User: The target is large ribosomal subunit protein uL30 from Pyrococcus furiosus.

Target sequence: MAKLAVIRIRGRVNVKRPVRDTLAMLRLHRVNHCVIVDDTPSYLGMLQKAKDYITWGEINAETLAKLIRKRGRLIGNKPVTDEYVKEKLGMTIEEFAQKVVNGEMSLKDLPNLKPVFRLHPPRGGFRGSKKRSFKEGGALGYRGEKINELIERML

Starting minibinder: DLAAEIRRRKRRLARALREFYDAEERARRAGRGGLPKAEDERLYSALGDAYGDLTEVDDSDAGDELYALLVRVIDLFDARAYRRALRILAQ

Predicted starting complex, target first:
Amino acid sequence: MAKLAVIRIRGRVNVKRPVRDTLAMLRLHRVNHCVIVDDTPSYLGMLQKAKDYITWGEINAETLAKLIRKRGRLIGNKPVTDEYVKEKLGMTIEEFAQKVVNGEMSLKDLPNLKPVFRLHPPRGGFRGSKKRSFKEGGALGYRGEKINELIERML
Amino acid sequence: DLAAEIRRRKRRLARALREFYDAEERARRAGRGGLPKAEDERLYSALGDAYGDLTEVDDSDAGDELYALLVRVIDLFDARAYRRALRILAQ
Repeated sequence: MAKLAVIRIRGRVNVKRPVRDTLAMLRLHRVNHCVIVDDTPSYLGMLQKAKDYITWGEINAETLAKLIRKRGRLIGNKPVTDEYVKEKLGMTIEEFAQKVVNGEMSLKDLPNLKPVFRLHPPRGGFRGSKKRSFKEGGALGYRGEKINELIERML
Repeated sequence: DLAAEIRRRKRRLARALREFYDAEERARRAGRGGLPKAEDERLYSALGDAYGDLTEVDDSDAGDELYALLVRVIDLFDARAYRRALRILAQ
């Protein structure tokens, strides 16, 4: 079971209701918001339904650790610190991220972690049209492990 | 009220843009090819936080026009067209 990072890259203008509802179920209400989901048939179906508004791919542990450290927020909009993760889970952010990617833990195991990461706009842009799929040379849809490079430009 | 909050958040983003511009000017005058990594990261993080907070202020369909404006501001920032970015943001 892989962990997928899903980033919303197109806004809400003229979004048809079924797609809008799917994005809401994914908690992707704003451009540059990112969520981490499992690659279950249910989630994959939602990603395909919303594919014209998002990009996604398999996040690795190194990128997830950076994401948690730099963009992770607790309830009250407080940053995630090494001290907090050690207090709650007895490990470092890097160890936690590795266990999440390995399927040994879930992001929900860290108390009070907000489920949505608010990313910065990507340095250098999305490197492709927001109206074409990644496979076609655009920015949308599945991009595999290249999601990690995009996330790093959005931290 | 919403308009006042938008204006407040726009000022915060403008300050972050100006701070980044000023830092890059100082580096250029010192003959450096760019900012130290830590300073660049700090300034870009502040810019991103201000951007994010501004994009969240209005979740209506009218807020999508603000999103489009902000995307243009960031594109101009990436192109080092700081004065144009600040002018567009002031609209």

Advisor: Every structure and effect on binding described here is computed, not measured.

User: How would you characterise the impact of the binder change Tyr44Trp on the bound state?

Advisor: Predicted binding stays equally poor. With either aromatic side chain at this helix 2 position, the binder has no reliable placement on the target, so there are no contacts to compare. The starting design remains the parent, the best design so far.

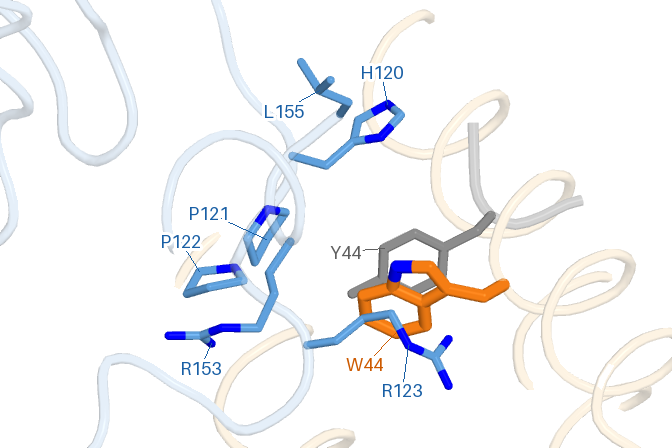
Tyr44Trp, with the old side chain gray, the new one orange and target residues, including His120 and Arg123, blue. Throughout, dashed lines are the polar contacts of just the one model drawn; some don't hold up in repeat predictions, and the text doesn't count them.

User: Would Ile74Trp strengthen how the binder grips the target?

Advisor: Yes, predicted binding is far stronger. The binder now takes a defined position, with Trp74 in helix 3 lying against target His120 and Pro121 and hydrogen bonding to the Pro121 backbone. Tryptophan offers a broad ring and an NH donor, both missing from isoleucine, which plausibly help establish this arrangement. This candidate becomes the parent.

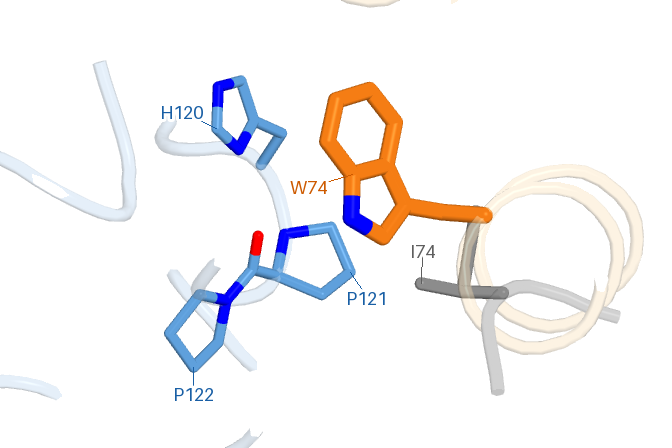
Ile74Trp beside target His120, Pro121 and Pro122.

User: Would Asp75Ser be a step backward for this binder?

Advisor: Yes, modelled binding worsens. Asp75 in helix 3 only grazes target Pro121, and serine makes no lasting contact. New interactions appear elsewhere, so the contacts do not explain the decline. Asp75 stays.

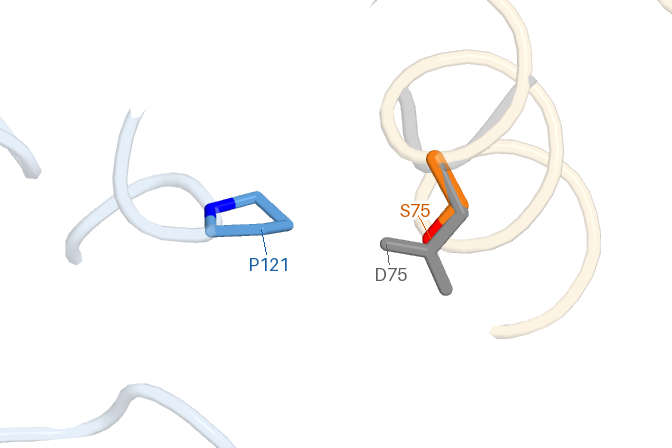
Asp75Ser near target Pro121.

User: What does Asp59Glu do to the bound state?

Advisor: Its predicted stability is essentially unaltered. Asp59, in a binder loop, forms a salt bridge with target Arg118. The longer glutamate keeps it, adds another with target Lys114 and hydrogen bonds to target Asn77. Exposed polar contacts may barely repay the cost of shedding water. The parent is kept.

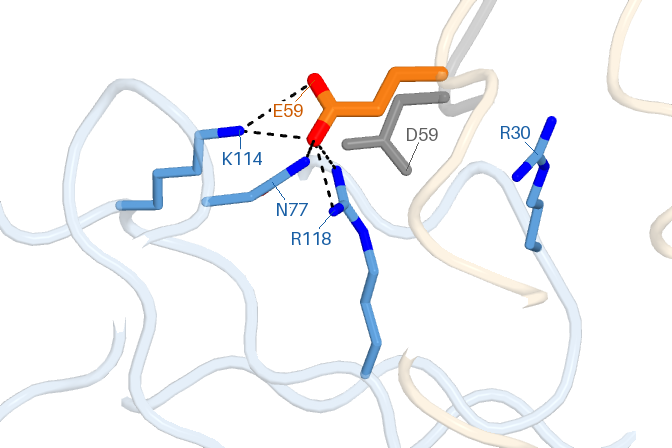
Asp59Glu with target Arg30, Asn77, Lys114 and Arg118.

User: Would Gly63Asp/Asp64Thr/Asp75Tyr tighten the grip?

Advisor: No, the predicted grip weakens. In helix 3, Asp63 gains a salt bridge with target Arg12, but Thr64 gives up those that Asp64 makes with target Arg12 and Arg30. Tyr75 rests on target Pro121 and hydrogen bonds to target Lys130, while binder Asp59 loses target Arg118. The lost charge pairs may outweigh the gains, though no single change can be blamed. None is kept.

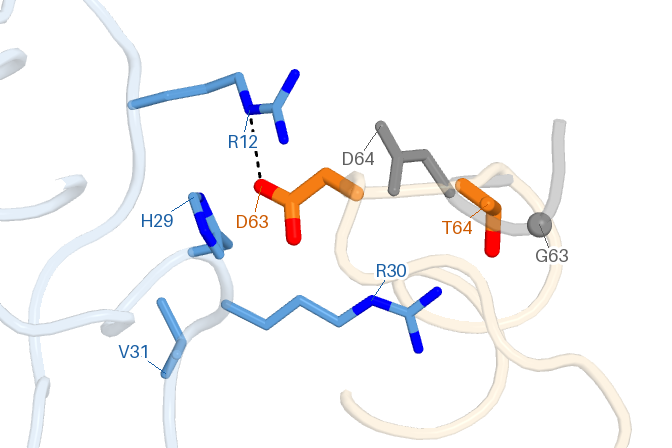
Gly63Asp/Asp64Thr near target Arg12 and Arg30, with the old binder laid onto the new pose.

User: Is Tyr51Asn/Asp59His/Tyr67Gln a step forward or backward?

Advisor: A large step backward in the predictions. In the parent, Tyr51 in helix 2 lies against target His120 and Pro121, Asp59 pairs with target Arg118, and Tyr67 in helix 3 contacts target Arg30 and the Val31 backbone. The candidate has no dependable placement at all. Removing two rings and a charge together probably strips too much support, and the parent stands.

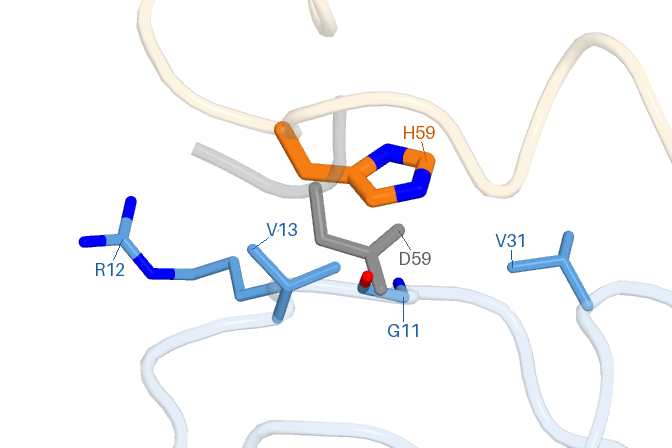
Asp59His near target Arg12, Val13 and Val31, with the old binder superimposed on the new pose.

User: How does Tyr44Trp affect the bound state now that Trp74 is present?

Advisor: It is predicted to destabilise it. Tyr44 sits against target His120 and Arg123 and hydrogen bonds to the backbone of target Arg153. Tryptophan keeps that packing and adds target Pro122, but loses the Arg153 bond. The binder shifts, perhaps to fit the larger ring, and although new contacts form, its Glu56 and Asp59 lose salt bridges to target Arg73 and Arg118. The change is dropped.

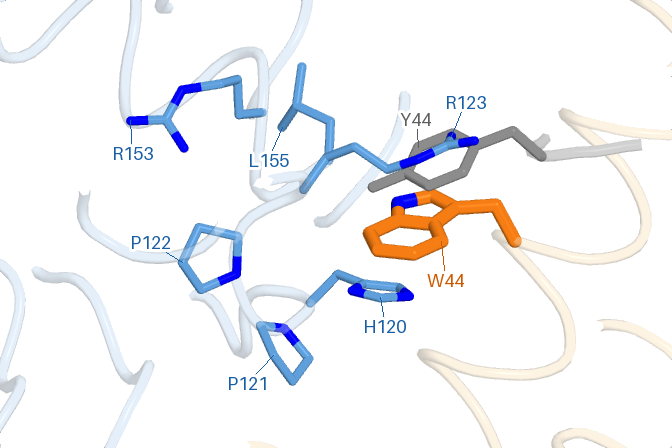
Tyr44Trp with target His120, Pro122, Arg123 and Arg153.

User: Would Tyr44Trp/Gly52Gln/Val71Glu strengthen the hold on the target?

Advisor: Yes, predicted binding strengthens slightly. The binder shifts, leaving Trp44 against target Arg123. Gly52 and Val71 hardly reach the target, whereas Gln52 in helix 2 hydrogen bonds to target Arg71 and the backbones of target Arg118 and Leu119, and Glu71 in helix 3 forms a salt bridge with target Lys130. Since Tyr44Trp alone is unfavourable, one or both companions apparently compensate. All three pass into the new parent.

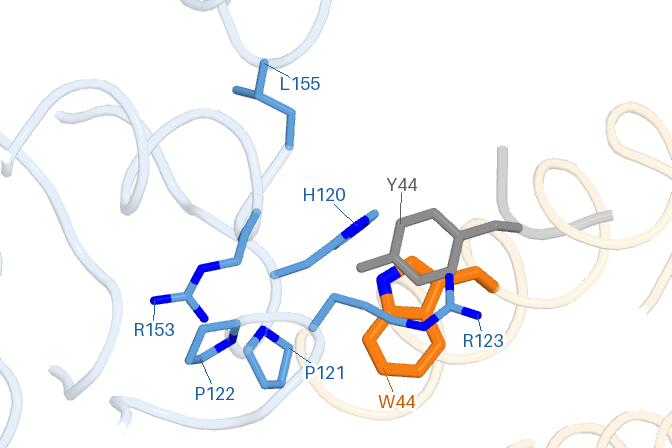
Tyr44Trp in this combination, near target His120, Pro121 and Arg123.

User: Would Trp44Asp set the binder back?

Advisor: Yes, computed binding worsens. Aspartate still touches target Arg123 and adds a salt bridge to it, but the binder moves. Its Asp49 loses a hydrogen bond to target His120, and its Gln52 loses those to target Arg71 and the Arg118 backbone. A local charge match seems not to make up for the rearrangement, so Trp44 stays.

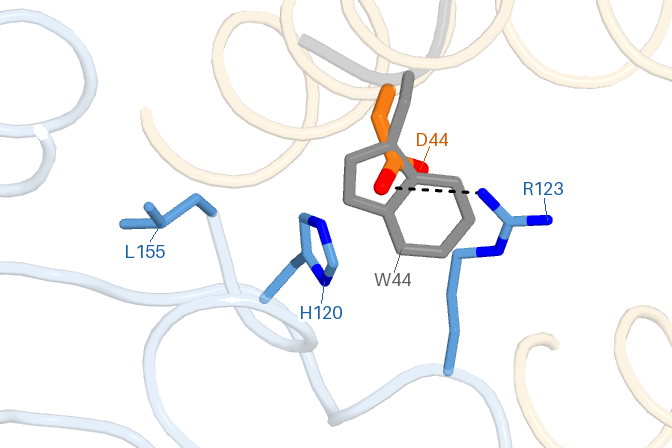
Trp44Asp near target His120, Arg123 and Leu155, with the old binder laid onto the new pose.

User: How would you describe the effect of Gln52Gly on the bound state?

Advisor: It is about as stable as before in the predictions. Glycine gives up the glutamine's hydrogen bonds and merely brushes target Arg118, so those bonds appear dispensable. This candidate also differs from the unfavourable Trp44 and Trp74 combination only by Val71Glu, which points to the glutamate as the useful companion. The parent keeps Gln52.

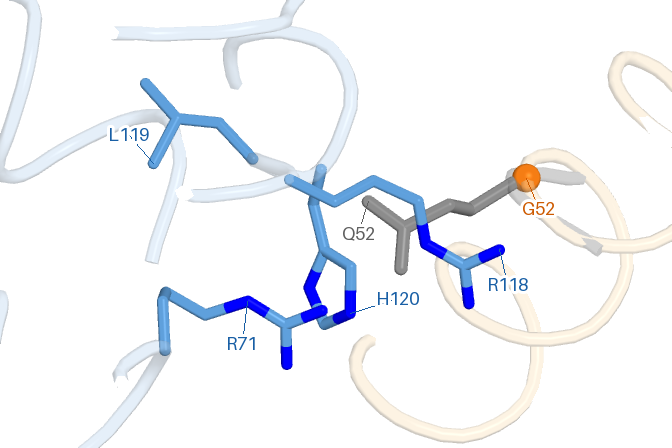
Gln52Gly with target Arg71, Arg118, Leu119 and His120.

User: Would Tyr67Glu give a firmer grip?

Advisor: Yes, it strengthens predicted binding. Tyr67 leans on target Val31, while glutamate forms a salt bridge with target Arg12 and hydrogen bonds to its backbone. Binder Asp64 also gains contact with target Val13. A flexible acid that engages both parts of the arginine seems to suit this spot better than a ring. This candidate is the new parent.

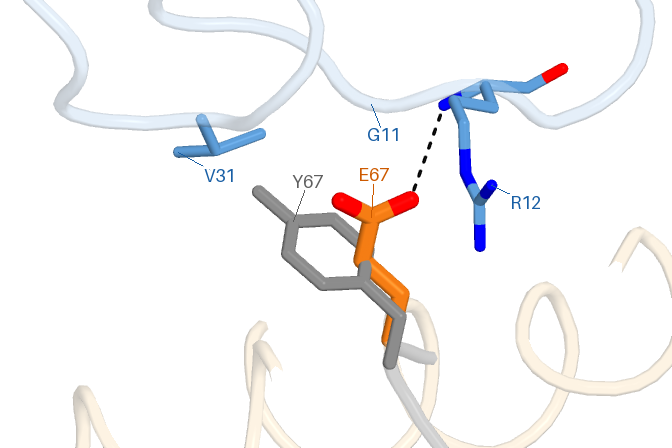
Tyr67Glu beside target Gly11, Arg12 and Val31.

User: Would Asp22Arg/Trp74Leu/Leu89Ile be a step backward?

Advisor: No, the prediction is more like standing still. Binder positions 22 and 89, in helices 1 and 4, make no consistent target contact before or after. Leu74 covers target Pro121 as tryptophan does, suggesting that a smaller hydrophobic side chain can serve now that the interface has other support. The parent is unchanged.

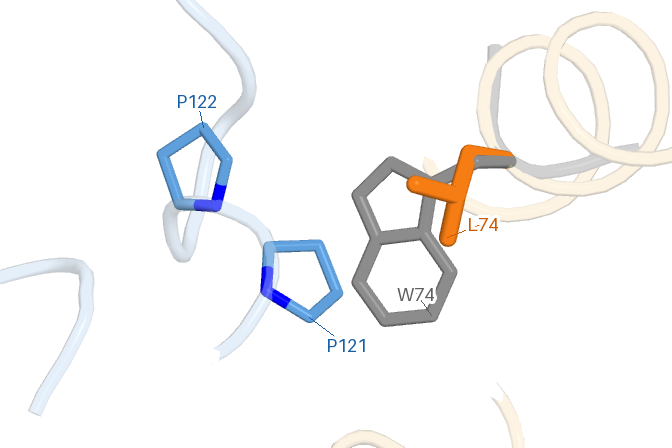
Trp74Leu beside target Pro121 and Pro122.

User: What is the impact of Leu47Tyr/Ala68Arg/Trp74Leu on the bound state?

Advisor: Its modelled stability hardly moves. Tyr47 in helix 2 skims target Pro121 and Arg68 in helix 3 meets target Val13, where neither original residue makes steady contact. Leu74 again covers target Pro121. However, binder Asp59 and Asp64 lose salt bridges to target Arg30 and Arg12, possibly cancelling the added packing. These changes are not carried forward.

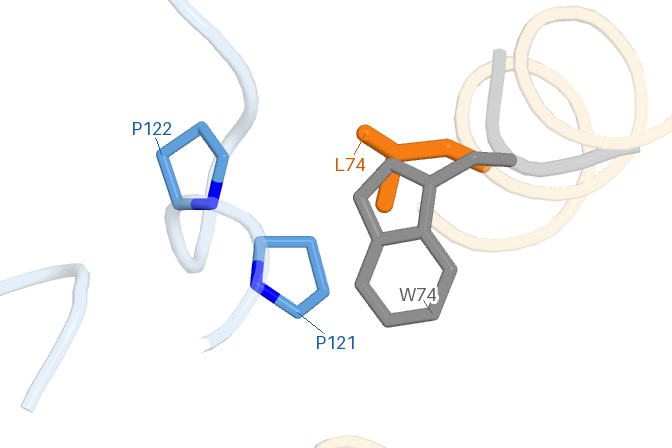
Trp74Leu in this combination, with target Pro121 and Pro122.

User: Would Ser45Asn/Glu56Tyr/Asp64Glu strengthen the grip?

Advisor: No, predicted binding stays roughly where it is. In helix 2, position 45 remains marginal, while Tyr56 trades a salt bridge with target Arg118 for packing and keeps a hydrogen bond to target His33. Glu64 touches target Arg12 without the aspartate's salt bridge, and binder Glu71 loses its bridge to target Lys130. Extra packing may offset the lost charge pairs. The parent stays.

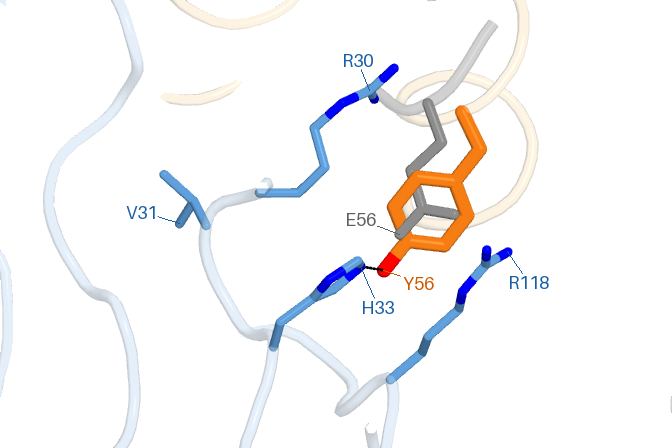
Glu56Tyr among target Arg30, Val31, His33 and Arg118.

User: Does Trp44Glu/Asp49Thr/Asp64Trp move the binder forward or backward?

Advisor: Backward, with far worse predicted binding. In the parent, Trp44 rests on target Arg123, Asp49 in helix 2 hydrogen bonds to target His120, and Asp64 pairs with target Arg12. With all three replaced, no credible bound arrangement emerges. Disturbing both helices at once may be too much, but the individual effects cannot be separated. The parent is retained.

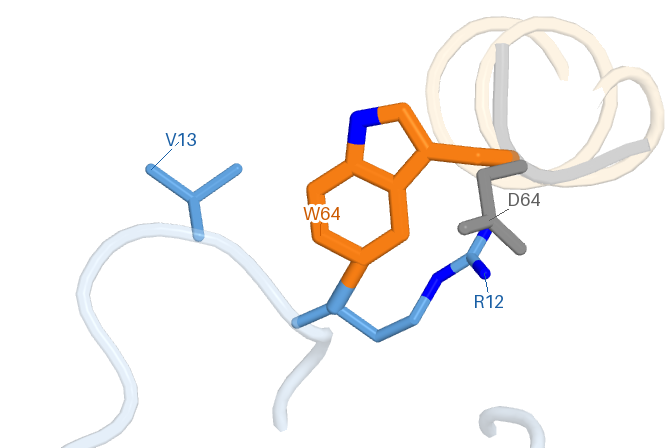
Asp64Trp near target Arg12 and Val13, with the old binder superimposed on the new pose.

User: How would you characterise the effect of Arg32Leu?

Advisor: The predicted stability of the bound state is about the same. Neither side chain at this binder loop position holds contact with the target, and a new salt bridge from binder Asp49 to target Arg71 brings no evident benefit. The change is not adopted.

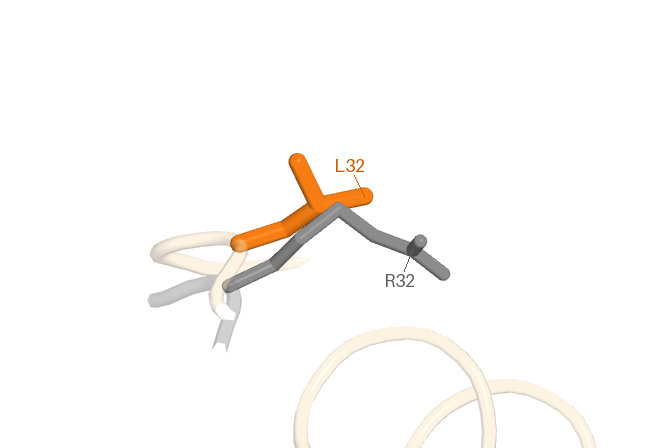
Arg32Leu, with no target residue close enough to be drawn.

User: Which design is best overall?

Advisor: The parent carrying Tyr44Trp/Gly52Gln/Tyr67Glu/Val71Glu/Ile74Trp. It is predicted to bind far better than the starting design, with moderate confidence in the modelled interface.

Final sequence: DLAAEIRRRKRRLARALREFYDAEERARRAGRGGLPKAEDERLWSALGDAYQDLTEVDDSDAGDELEALLERVWDLFDARAYRRALRILAQ

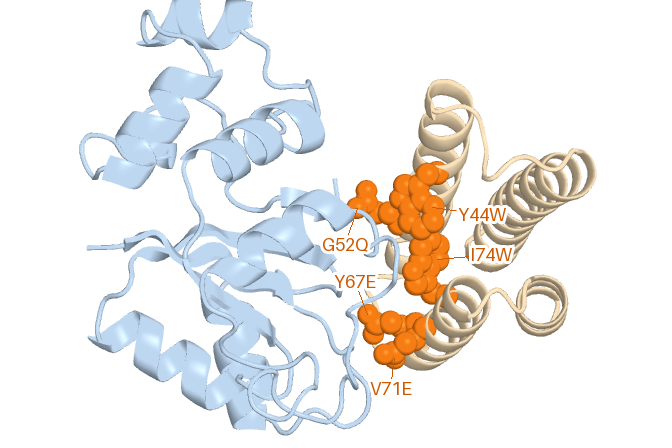
The final complex, with the target pale blue, the binder pale orange and side chains that differ from the start as orange spheres.

User: What does this target want from a binder?

Advisor: The predictions favour hydrophobic cover for target Pro121, with acidic residues facing the target's basic side chains. Binder Tyr51 and Trp74 supply that cover. Tryptophan at 74 gives the largest gain, although leucine is tolerated in later combinations.

In helix 3, the favoured acids are Glu67 and Asp64 facing target Arg12, and Glu71 facing target Lys130, with the most direct evidence for Glu67. Binder Asp59 pairs with target Arg30. Along helix 2, Asp53 and Glu56 meet target Arg118, Asp49 meets target His120, and Asp40 and Trp44 meet target Arg123. Binder position 44 fares better with a ring than with aspartate, while 52 accepts glutamine or glycine and 56 appears to accept tyrosine.

The predictions disfavour serine in place of binder Asp75 and, above all, removing several aromatic and acidic contacts together. An extra salt bridge is not enough in itself, particularly if the binder shifts and loses contacts elsewhere.